# Designing a nanobody against a bacterial tartrate dehydratase subunit

The target was a bacterial protein annotated as tartrate dehydratase beta subunit/fumarate hydratase class I, possibly a single domain of it. The binding site combined its N-terminal segment, nonpolar side chains on its strands, and a loop rich in threonine and glycine that led into a helix.

Target sequence: MTEQRRLSLPLNRDELKTLAMGDACLLTGTMYMLRDAGHIRLLAELHEQGSLPYGLDGQAIFYAGPTPPSAGRPFGAVGPTTASRMDFAAPELYHAGIAATLGKGVRSDEVRQACIDTGSVYFVTTGGAAALLAKCVTSGEVVAYDDLGTEALRRIEVVDFPAFVGIDTAGACIYD

Starting binder, a 112-residue nanobody (VHH): EVQLVESGGGLVQAGGSLRLSCVASGIDIEDDAMAWYRQPPGNERDWVATIIEDITVYADSVKGRFTVSRDNAKNTLYLQMNSLEPEDTATYYCWDYDHRIWGQGTLVTVSS

Computed backbone of the complex, before any changes:
């Protein structure tokens, strides 16, 4: 099979097991955006209540946030950030039920092991984020941490969002 | 207006080398994920290689023999094909994942 693989969000764990490192995917459905400060908040809530809040169980987190609004627009460009910045949080979030994370760059061994342990994946996103998001993201809303501005937790709707399997559920990694 | 144009195909003897080019116009491919595909005569189009930023991933059948690269100054994607075999005979296409466009293809024929 040489074509891009179409996946519906939220992701099905049985479907994730069929993905291999390097597979090109098109994601359609609901996922969440969260960055650095938002992860600190999310971990604190996870520790306090023992489960993922805001309906995040089984969901995907895109390591991104909009740039500050420009004149006449409520929402700036959105692009992926370096995923390793979230490695302090990701293993715990995977074990708590996050099915996938999306970003760019290499991940720690702890993240790779979490993908194996939980049957989860890490997707690499393209570097042309502003143009990509103008075409693929159809809506978005802040669902938590509004005081964090661009680092707030956002739920977004995407259509045919391109992503590549960076770490598969067997732990095979595109960066090796 | 927007297009990918492959070139560099031709007839080559087994064991030989070719370098394919894919020149983009009307778009900038610098930050795009790009791929090479090939279609052998009478068969389906097969994935060959992908480049995402500086990461390259290859189909098992070409690993160690083919190298994908890009030259941002020339807005061009390359495929260096070494140690060619008759089974590498195909029309080779470039694909831009971000802009979702195909090139027109360039034919490679490897004779024994």
């Amino acid at each position: 099979m040489t074509e891009q693989r179409r996946l519906s969000l939220p992701l099905n764990r049985d479907e994730l097991k069929t993905l291999a490192m390097g597979d090109a995917c098109l994601l359609t459905g609901t996922m969440y955006m969260l960055r650095d400060a938002g992860h600190i908040r999310l971990l604190a809530e996870l520790h306090e209540q023992g489960s993922l809040p805001y309906g995040l169980d089984g969901q995907a987190i895109f390591y991104a946030g909009p740039t500050p609004p420009s004149a006449g627009r409520p929402f700036g460009a959105v692009g992926p950030t370096t995923a390793s910045r979230m490695d302090f949080a990701a293993p715990e979030l995977y074990h708590a039920g996050i099915a996938a994370t999306l970003g760019k760059g290499v991940r720690s061994d702890e993240v790779r092991q979490a993908c194996i342990d939980t049957g989860s994946v890490y997707f690499v996103t393209t570097g042309g984020a502003a143009a990509l998001l103008a075409k693929c993201v159809t809506s978005g809303e802040v669902v938590a941490y509004d005081d964090l501005g661009t680092e707030a937790l956002r739920r977004i709707e995407v259509v045919d969002f391109p992503a590549f399997v960076g770490i598969d559920t067997a732990g095979a990694c595109i960066y090796d | 207006e927007v297009q990918l144009v492959e070139s560099g195909g031709g007839l080559v003897q087994a064991g030989g080398s070719l370098r394919l080019s894919c020149v983009a116009s009307g778009i900038d491919i610098e930050d795009d994920a790009m791929a090479w595909y090939r279609q052998p005569p009478g068969n389906e189009r097969d994935w060959v290689a992908t480049i995402i930023e500086d990461i390259t991933v290859y189909a098992d059948s070409v690993k160690g023999r083919f190298t994908v690269s890009r030259d941002n100054a020339k807005n061009t994607l390359y495929l260096q094909m070494n140690s060619l075999e008759p089974e590498d005979t195909a029309t080779y296409y470039c694909w831009d994942y971000d802009h979702r466009i195909w090139g027109q293809g360039t034919l490679v024929t490897v004779s024994s």

All structures and binding outcomes here were predictions from a modeled interface, not measurements. Residues were numbered sequentially along each chain, without an antibody numbering scheme. Each step mutated the template, meaning the best binder so far, and was compared with it.

## 1. Asp98Phe

The change was Asp98Phe in CDR3, and the predicted hold on the target became far tighter. Aspartate had hydrogen-bonded to target Thr126. Phenylalanine gave up that bond but lay against Thr126, Ala129, Leu132, Pro162 and Phe164, a largely nonpolar target patch that probably suited a ring better than a charge. The binder also shifted, bringing its Tyr37 against target Glu3 and its Glu53 against target Thr126, while its Asp31 lost a backbone bond to target Gly128. This became the template.

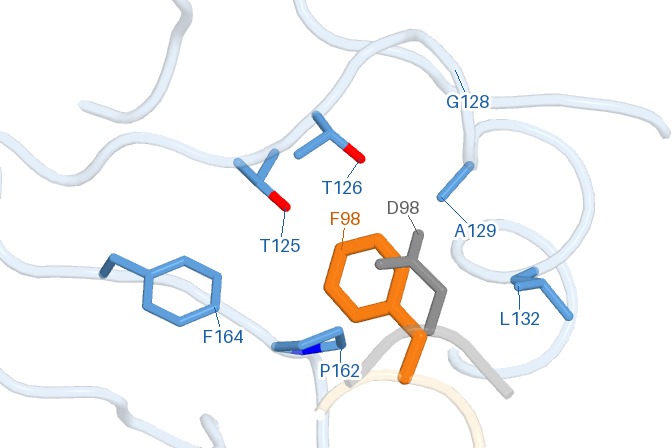
Asp98Phe, with the old side chain in gray, the new one in orange, and target residues including Thr126, Leu132, Pro162 and Phe164 in blue. These views use one predicted model apiece and draw its polar contacts as dashes; only those that persist from model to model count as bonds in the text.

## 2. Tyr97Trp

Given Tyr97Trp in CDR3, the binder was expected to bind far worse. Tryptophan met the same target residues as tyrosine: Gln4, Ala24 and Phe164. However, binder Tyr37 and Trp102 lost contact with target Glu3, and binder Phe98 left target Phe164. The larger ring may have fitted only by displacing its neighbors. The template kept Tyr97.

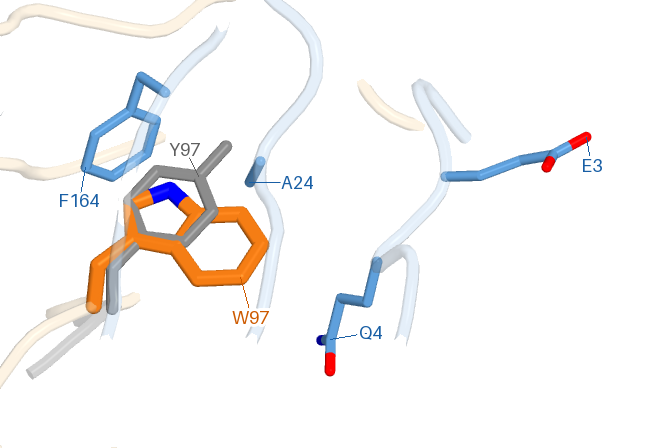
Tyr97Trp beside target Glu3, Gln4, Ala24 and Phe164.

## 3. Tyr97Arg + Arg100Ala

Where Tyr97Arg + Arg100Ala was made in CDR3, predicted affinity fell steeply. The pair removed both the ring lying on target Gln4, Ala24 and Phe164 and a salt bridge to target Asp160, although it also took a positive charge away from target Arg6. The binder could not be placed reliably, so the new contacts and each mutation's share of the loss were unknown. Neither was kept.

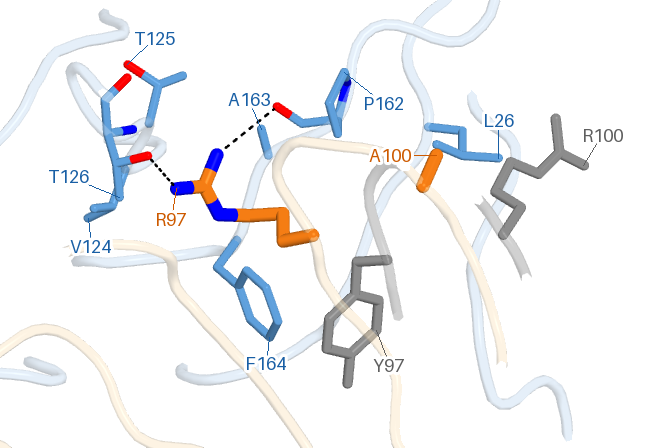
Tyr97Arg + Arg100Ala with target residues including Leu26, Thr126, Pro162 and Phe164.

## 4. Tyr97Asn

According to the model, Tyr97Asn likely diminished binding by a wide margin. Again no trustworthy arrangement of the complex emerged, this time from a single mutation. A short polar amide presumably could not cover target Ala24 and Phe164 as the tyrosine ring had. The template stood.

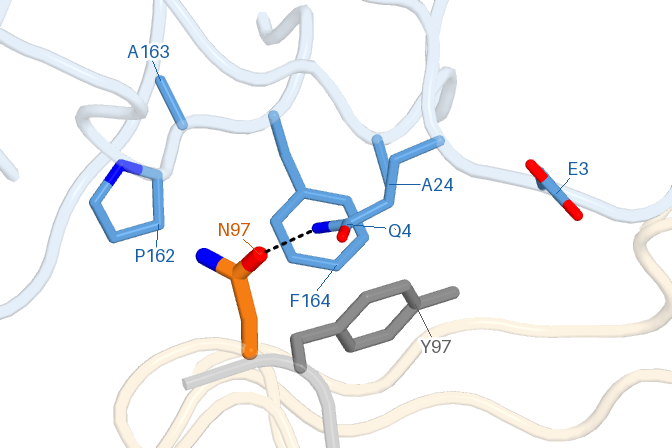
Tyr97Asn with target residues including Gln4, Ala24 and Phe164.

## 5. Glu53Thr

The mutation was Glu53Thr in CDR2, and the modeled grip loosened. Glutamate had rested on target Thr126 and hydrogen-bonded to the backbone of target Gly127. Threonine only grazed Thr126, and binder Phe98 lost contact with target Phe164. The branched, neutral side chain seemed a poor substitute for a carboxylate, which readily accepts bonds from a loop's backbone. It was not kept.

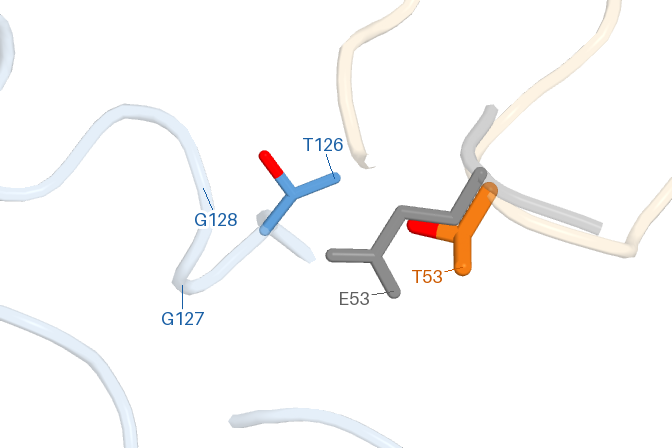
Glu53Thr beside target Thr126, Gly127 and Gly128.

## 6. Asp32Thr

With Asp32Thr in CDR1, the binder was predicted to bind better. Aspartate had made no lasting contact and threonine only brushed target Thr126, so the benefit was probably indirect, perhaps from removing a charge in an acidic loop. Binder Asp31 traded a backbone hydrogen bond with target Thr126 for one with target Ala129, and binder Glu53 gained a bond to Thr126. Although binder Phe98 left target Phe164, this became the template.

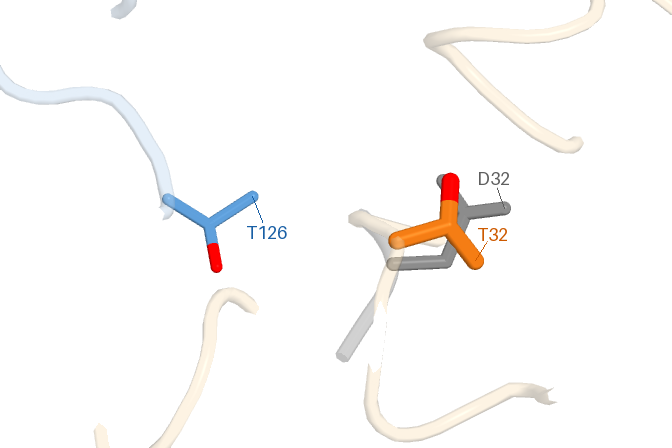
Asp32Thr beside target Thr126.

## 7. Ala33Gly

When Ala33Gly was made in CDR1, computed affinity slipped. The alanine methyl group had sat against target Phe164, whereas glycine made no consistent contact. Binder Ile52 gained target Thr126 and binder Phe98 regained Phe164, but these apparently did not make up for the missing methyl or a more flexible backbone. Ala33 stayed.

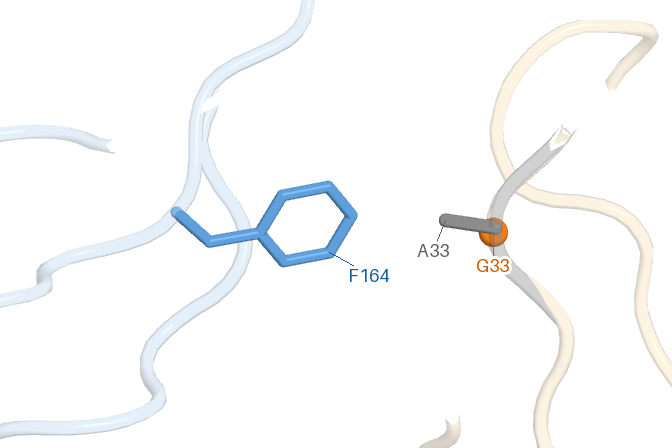
Ala33Gly beside target Phe164.

## 8. Ile52Met + Trp95Tyr

The model indicated that Ile52Met + Trp95Tyr greatly weakened binding. In CDR2, methionine kept isoleucine's contact with target Phe164 and also reached target Val124, Thr125 and Thr126. In CDR3, tyrosine kept tryptophan's contact with target Glu3 and added a hydrogen bond to target Gln4. These richer contacts did not explain the loss, and neither mutation was tested alone. Both were dropped.

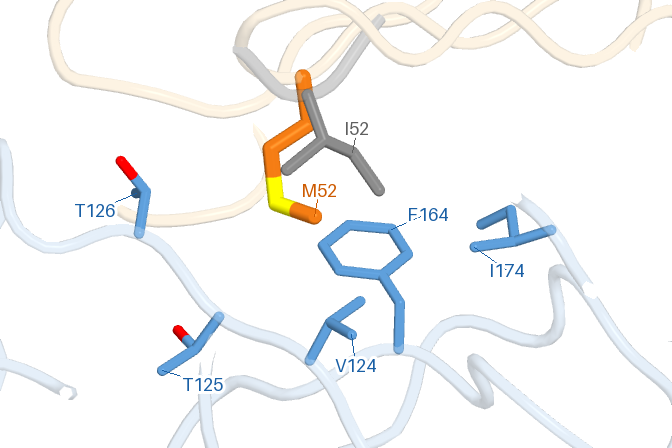
Ile52Met with target Val124, Thr125, Thr126, Phe164 and Ile174.

## 9. Thr32His + His99Met

The change was Thr32His + His99Met, and the predicted hold was about as tight as before. The new CDR1 histidine leaned on target Leu132 instead of brushing target Thr126, while the CDR3 methionine only skimmed Leu132, where binder His99 had rested. Binder Asp31 and Glu53 lost the hydrogen bonds acquired in step 6, with Asp31 returning to its earlier partner. Gains and losses may have canceled, and the template was unchanged.

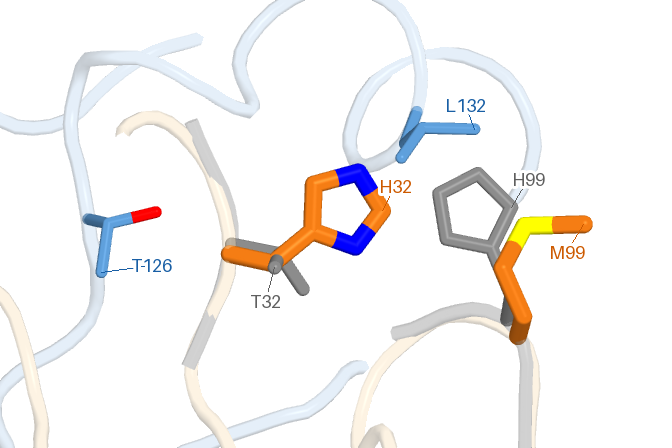
Thr32His + His99Met beside target Thr126 and Leu132.

## 10. Phe98Trp

Given Phe98Trp, the binder was expected to bind much more weakly. Tryptophan covered most of the same target patch, exchanging Leu133 for Phe164. Around it, binder Asp31 and Glu53 lost hydrogen bonds to target Ala129 and Thr126, respectively, and binder His99 left target Leu132. The patch appeared to have too little room for a larger ring, and Phe98 was retained.

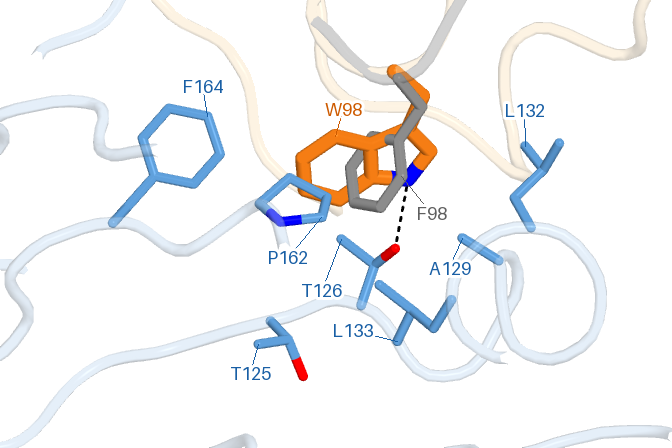
Phe98Trp among target residues including Thr126, Ala129, Leu132, Leu133 and Phe164.

## 11. Ile55Thr

Where Ile55Thr was made in CDR2, predicted affinity was roughly preserved. Isoleucine had touched target Ile174 and Tyr175, while threonine kept only Ile174. Binder Glu53 also lost its bond to the backbone of target Gly127. This suggested that neither lost contact was essential by itself. The template kept Ile55.

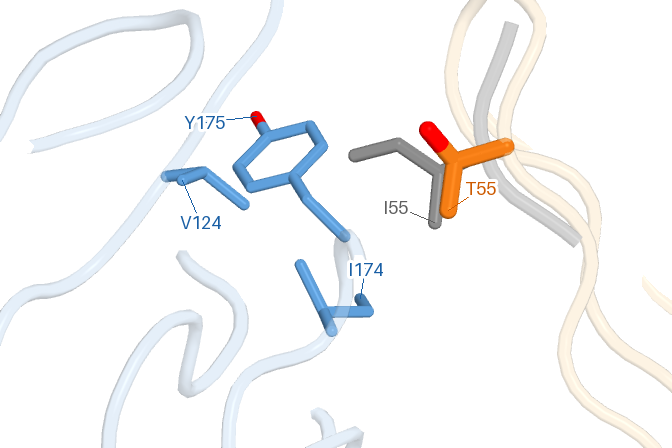
Ile55Thr with target Val124, Ile174 and Tyr175.

## 12. Asp31Gly + Met34Ile

By the model's account, Asp31Gly + Met34Ile in CDR1 likely reduced binding. Aspartate had lain against target Gly128 and shared a backbone hydrogen bond with target Ala129, but glycine met that loop only faintly. Binder position 34 had no stable target contact before or after. Binder Glu53 lost its bond to target Gly127, and binder Phe98 exchanged target Leu132 for Phe164. Either added flexibility or altered internal packing could have unsettled CDR1. Neither mutation was kept.

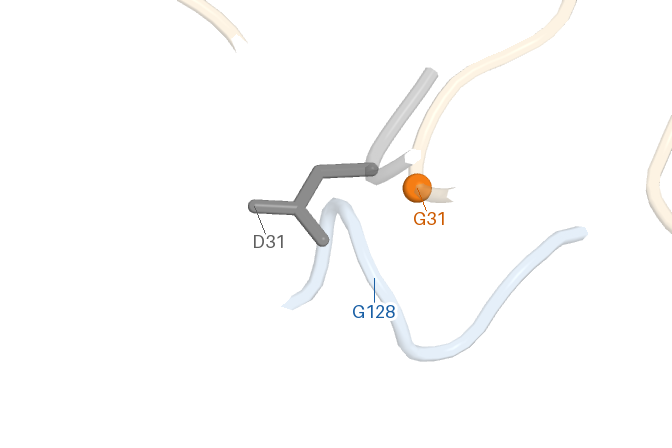
Asp31Gly beside target Gly128.

## 13. Thr50Ile

The mutation was Thr50Ile in CDR2, and the computed hold was looser. A glancing contact with target Phe164 gave way to an equally faint one with target Gly22, which explained little. Possibly a purely nonpolar side chain was a poor match for the backbone polar groups there. The template stood.

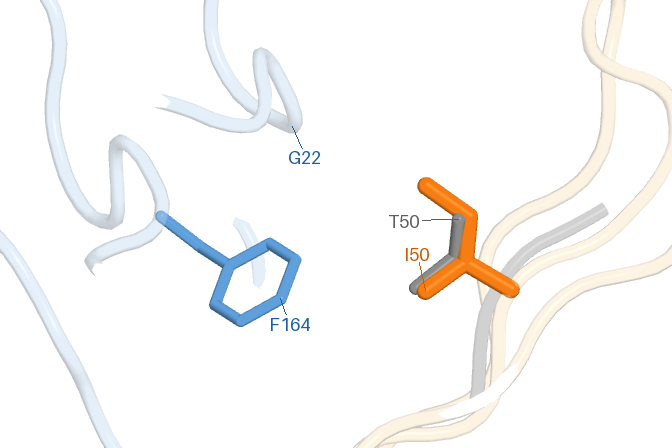
Thr50Ile with target Gly22 and Phe164.

## 14. Tyr97Leu + Phe98Tyr

With Tyr97Leu + Phe98Tyr, the binder was predicted to bind far worse. In the template, Tyr97 had lain on target Gln4, Ala24 and Phe164, with a backbone hydrogen bond to Gln4, while Phe98 had covered the patch around target Leu132. The mutant had no dependable bound position. Losing the first ring, adding a hydroxyl to the second, or both could have been responsible. The pair was discarded.

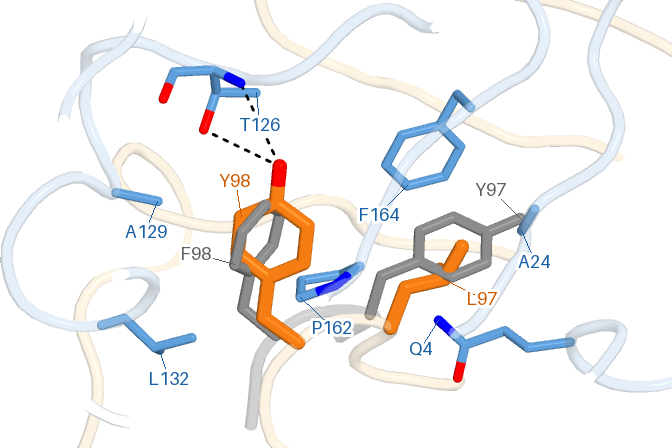
Tyr97Leu + Phe98Tyr with target residues including Gln4, Ala24, Leu132 and Phe164.

## 15. Phe98Asp

When Phe98Asp restored the starting residue, modeled affinity dropped sharply. Phenylalanine had contacted target Thr126, Ala129, Leu132, Leu133 and Pro162, of which aspartate kept only Leu132. Binder Glu53 also came away from target Thr126. The reversal supported the inference from step 1 that this patch favored a nonpolar ring, and Phe98 stayed.

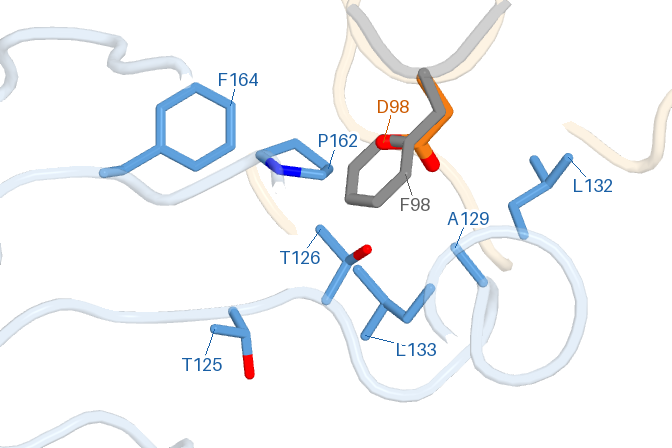
Phe98Asp among target residues including Thr126, Ala129, Leu132, Leu133 and Pro162.

## 16. Trp95Arg

The model suggested that Trp95Arg in CDR3 greatly diminished binding. Tryptophan had rested against target Glu3. Arginine, despite its positive charge, formed no salt bridge with that glutamate and instead hydrogen-bonded to target Gln4. Binder Tyr97 lost its own backbone bond to Gln4, and binder Phe98 exchanged target Leu132 for Phe164. The broad indole ring may have helped support CDR3, which would also fit step 8. Trp95 was retained.

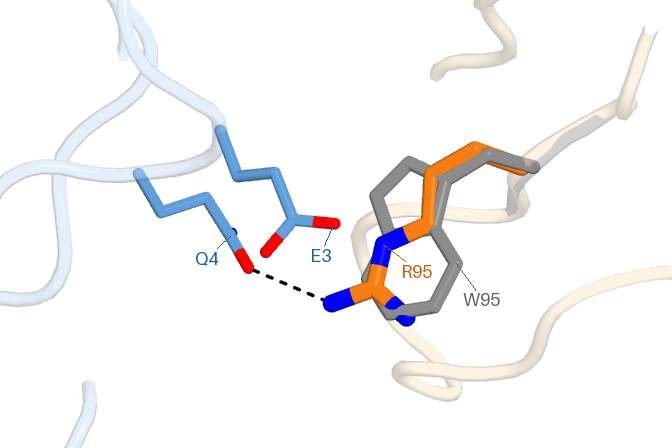
Trp95Arg beside target Glu3 and Gln4.

## 17. Thr50Lys + Glu53Asp

The change was Thr50Lys + Glu53Asp in CDR2, and the predicted hold tightened. Where threonine had grazed target Phe164, lysine donated a hydrogen bond to the backbone of target Gly22, something isoleucine's side chain could not do. Aspartate kept glutamate's bonds to target Thr126 and Gly127 with a shorter, less flexible side chain. Binder Arg100 also settled against target Asp160. Either mutation could have supplied the gain, and both entered the template.

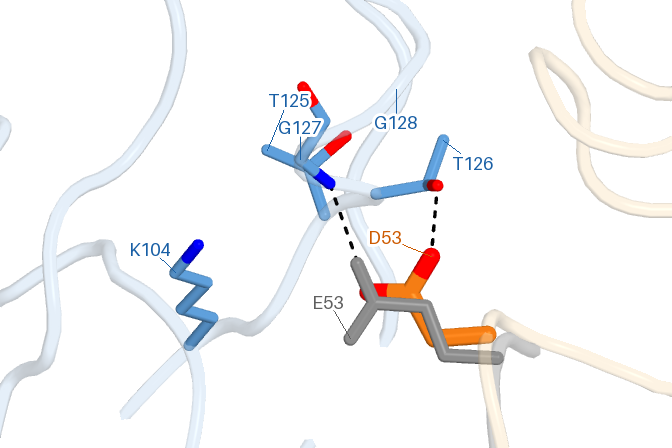
Glu53Asp with target Lys104, Thr125, Thr126, Gly127 and Gly128.

## 18. Phe98Gly + Arg100Asp

Given Phe98Gly + Arg100Asp in CDR3, the binder was expected to bind far less well. Glycine removed the ring from the nonpolar patch. Aspartate replaced an arginine that had touched target Leu26 and formed a salt bridge with target Asp160, potentially turning attraction into repulsion. The modeled complex was too uncertain to show new contacts, and the effects could not be separated. Neither mutation was kept.

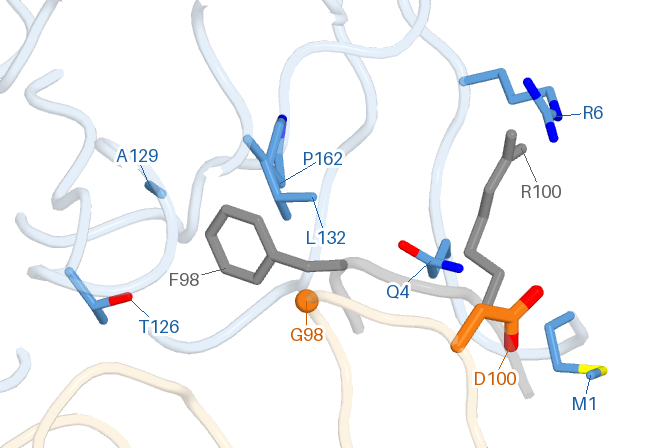
Phe98Gly + Arg100Asp with target residues including Arg6, Thr126, Leu132 and Pro162.

## The resulting design and what the target favored

The best design came from step 17 and carried Asp32Thr + Thr50Lys + Glu53Asp + Asp98Phe. It was predicted to bind far better than the starting nanobody, with a confidently modeled interface.

Final sequence: EVQLVESGGGLVQAGGSLRLSCVASGIDIEDTAMAWYRQPPGNERDWVAKIIDDITVYADSVKGRFTVSRDNAKNTLYLQMNSLEPEDTATYYCWDYFHRIWGQGTLVTVSS

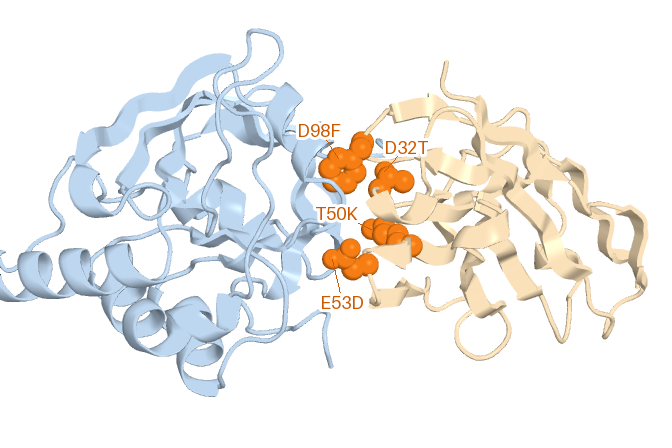
The whole final complex, with the target in pale blue, the binder in pale orange, and side chains that differed from the start as orange spheres.

Above all, the predictions favored aromatic residues of particular sizes in CDR3. Binder Phe98 covered the target patch of Thr126, Ala129, Leu132, Leu133 and Pro162. Binder Tyr97 lay on target Gln4, Ala24 and Phe164, and binder Trp95 rested on target Glu3. In CDR1, the small methyl group of Ala33 was preferred to glycine beside target Phe164.

Around that core, the favored binder had a carboxylate at position 53 for target Thr126 and Gly127, a long hydrogen-bond donor at 50 for target Gly22, and neutral threonine in place of aspartate at 32. Its Lys50 and Asp53 were tested only together. It also retained Ile52 against target Phe164 and Arg100 against target Asp160, although neither was mutated alone. Binder position 55 tolerated a smaller, polar residue.

The predictions argued against tryptophan at binder positions 97 or 98, charged or small polar replacements for the CDR3 rings, isoleucine at 50 and threonine at 53. Extra contacts alone did not ensure better predicted binding, and the favored route was to preserve the fitted aromatic core while adjusting the polar residues around it.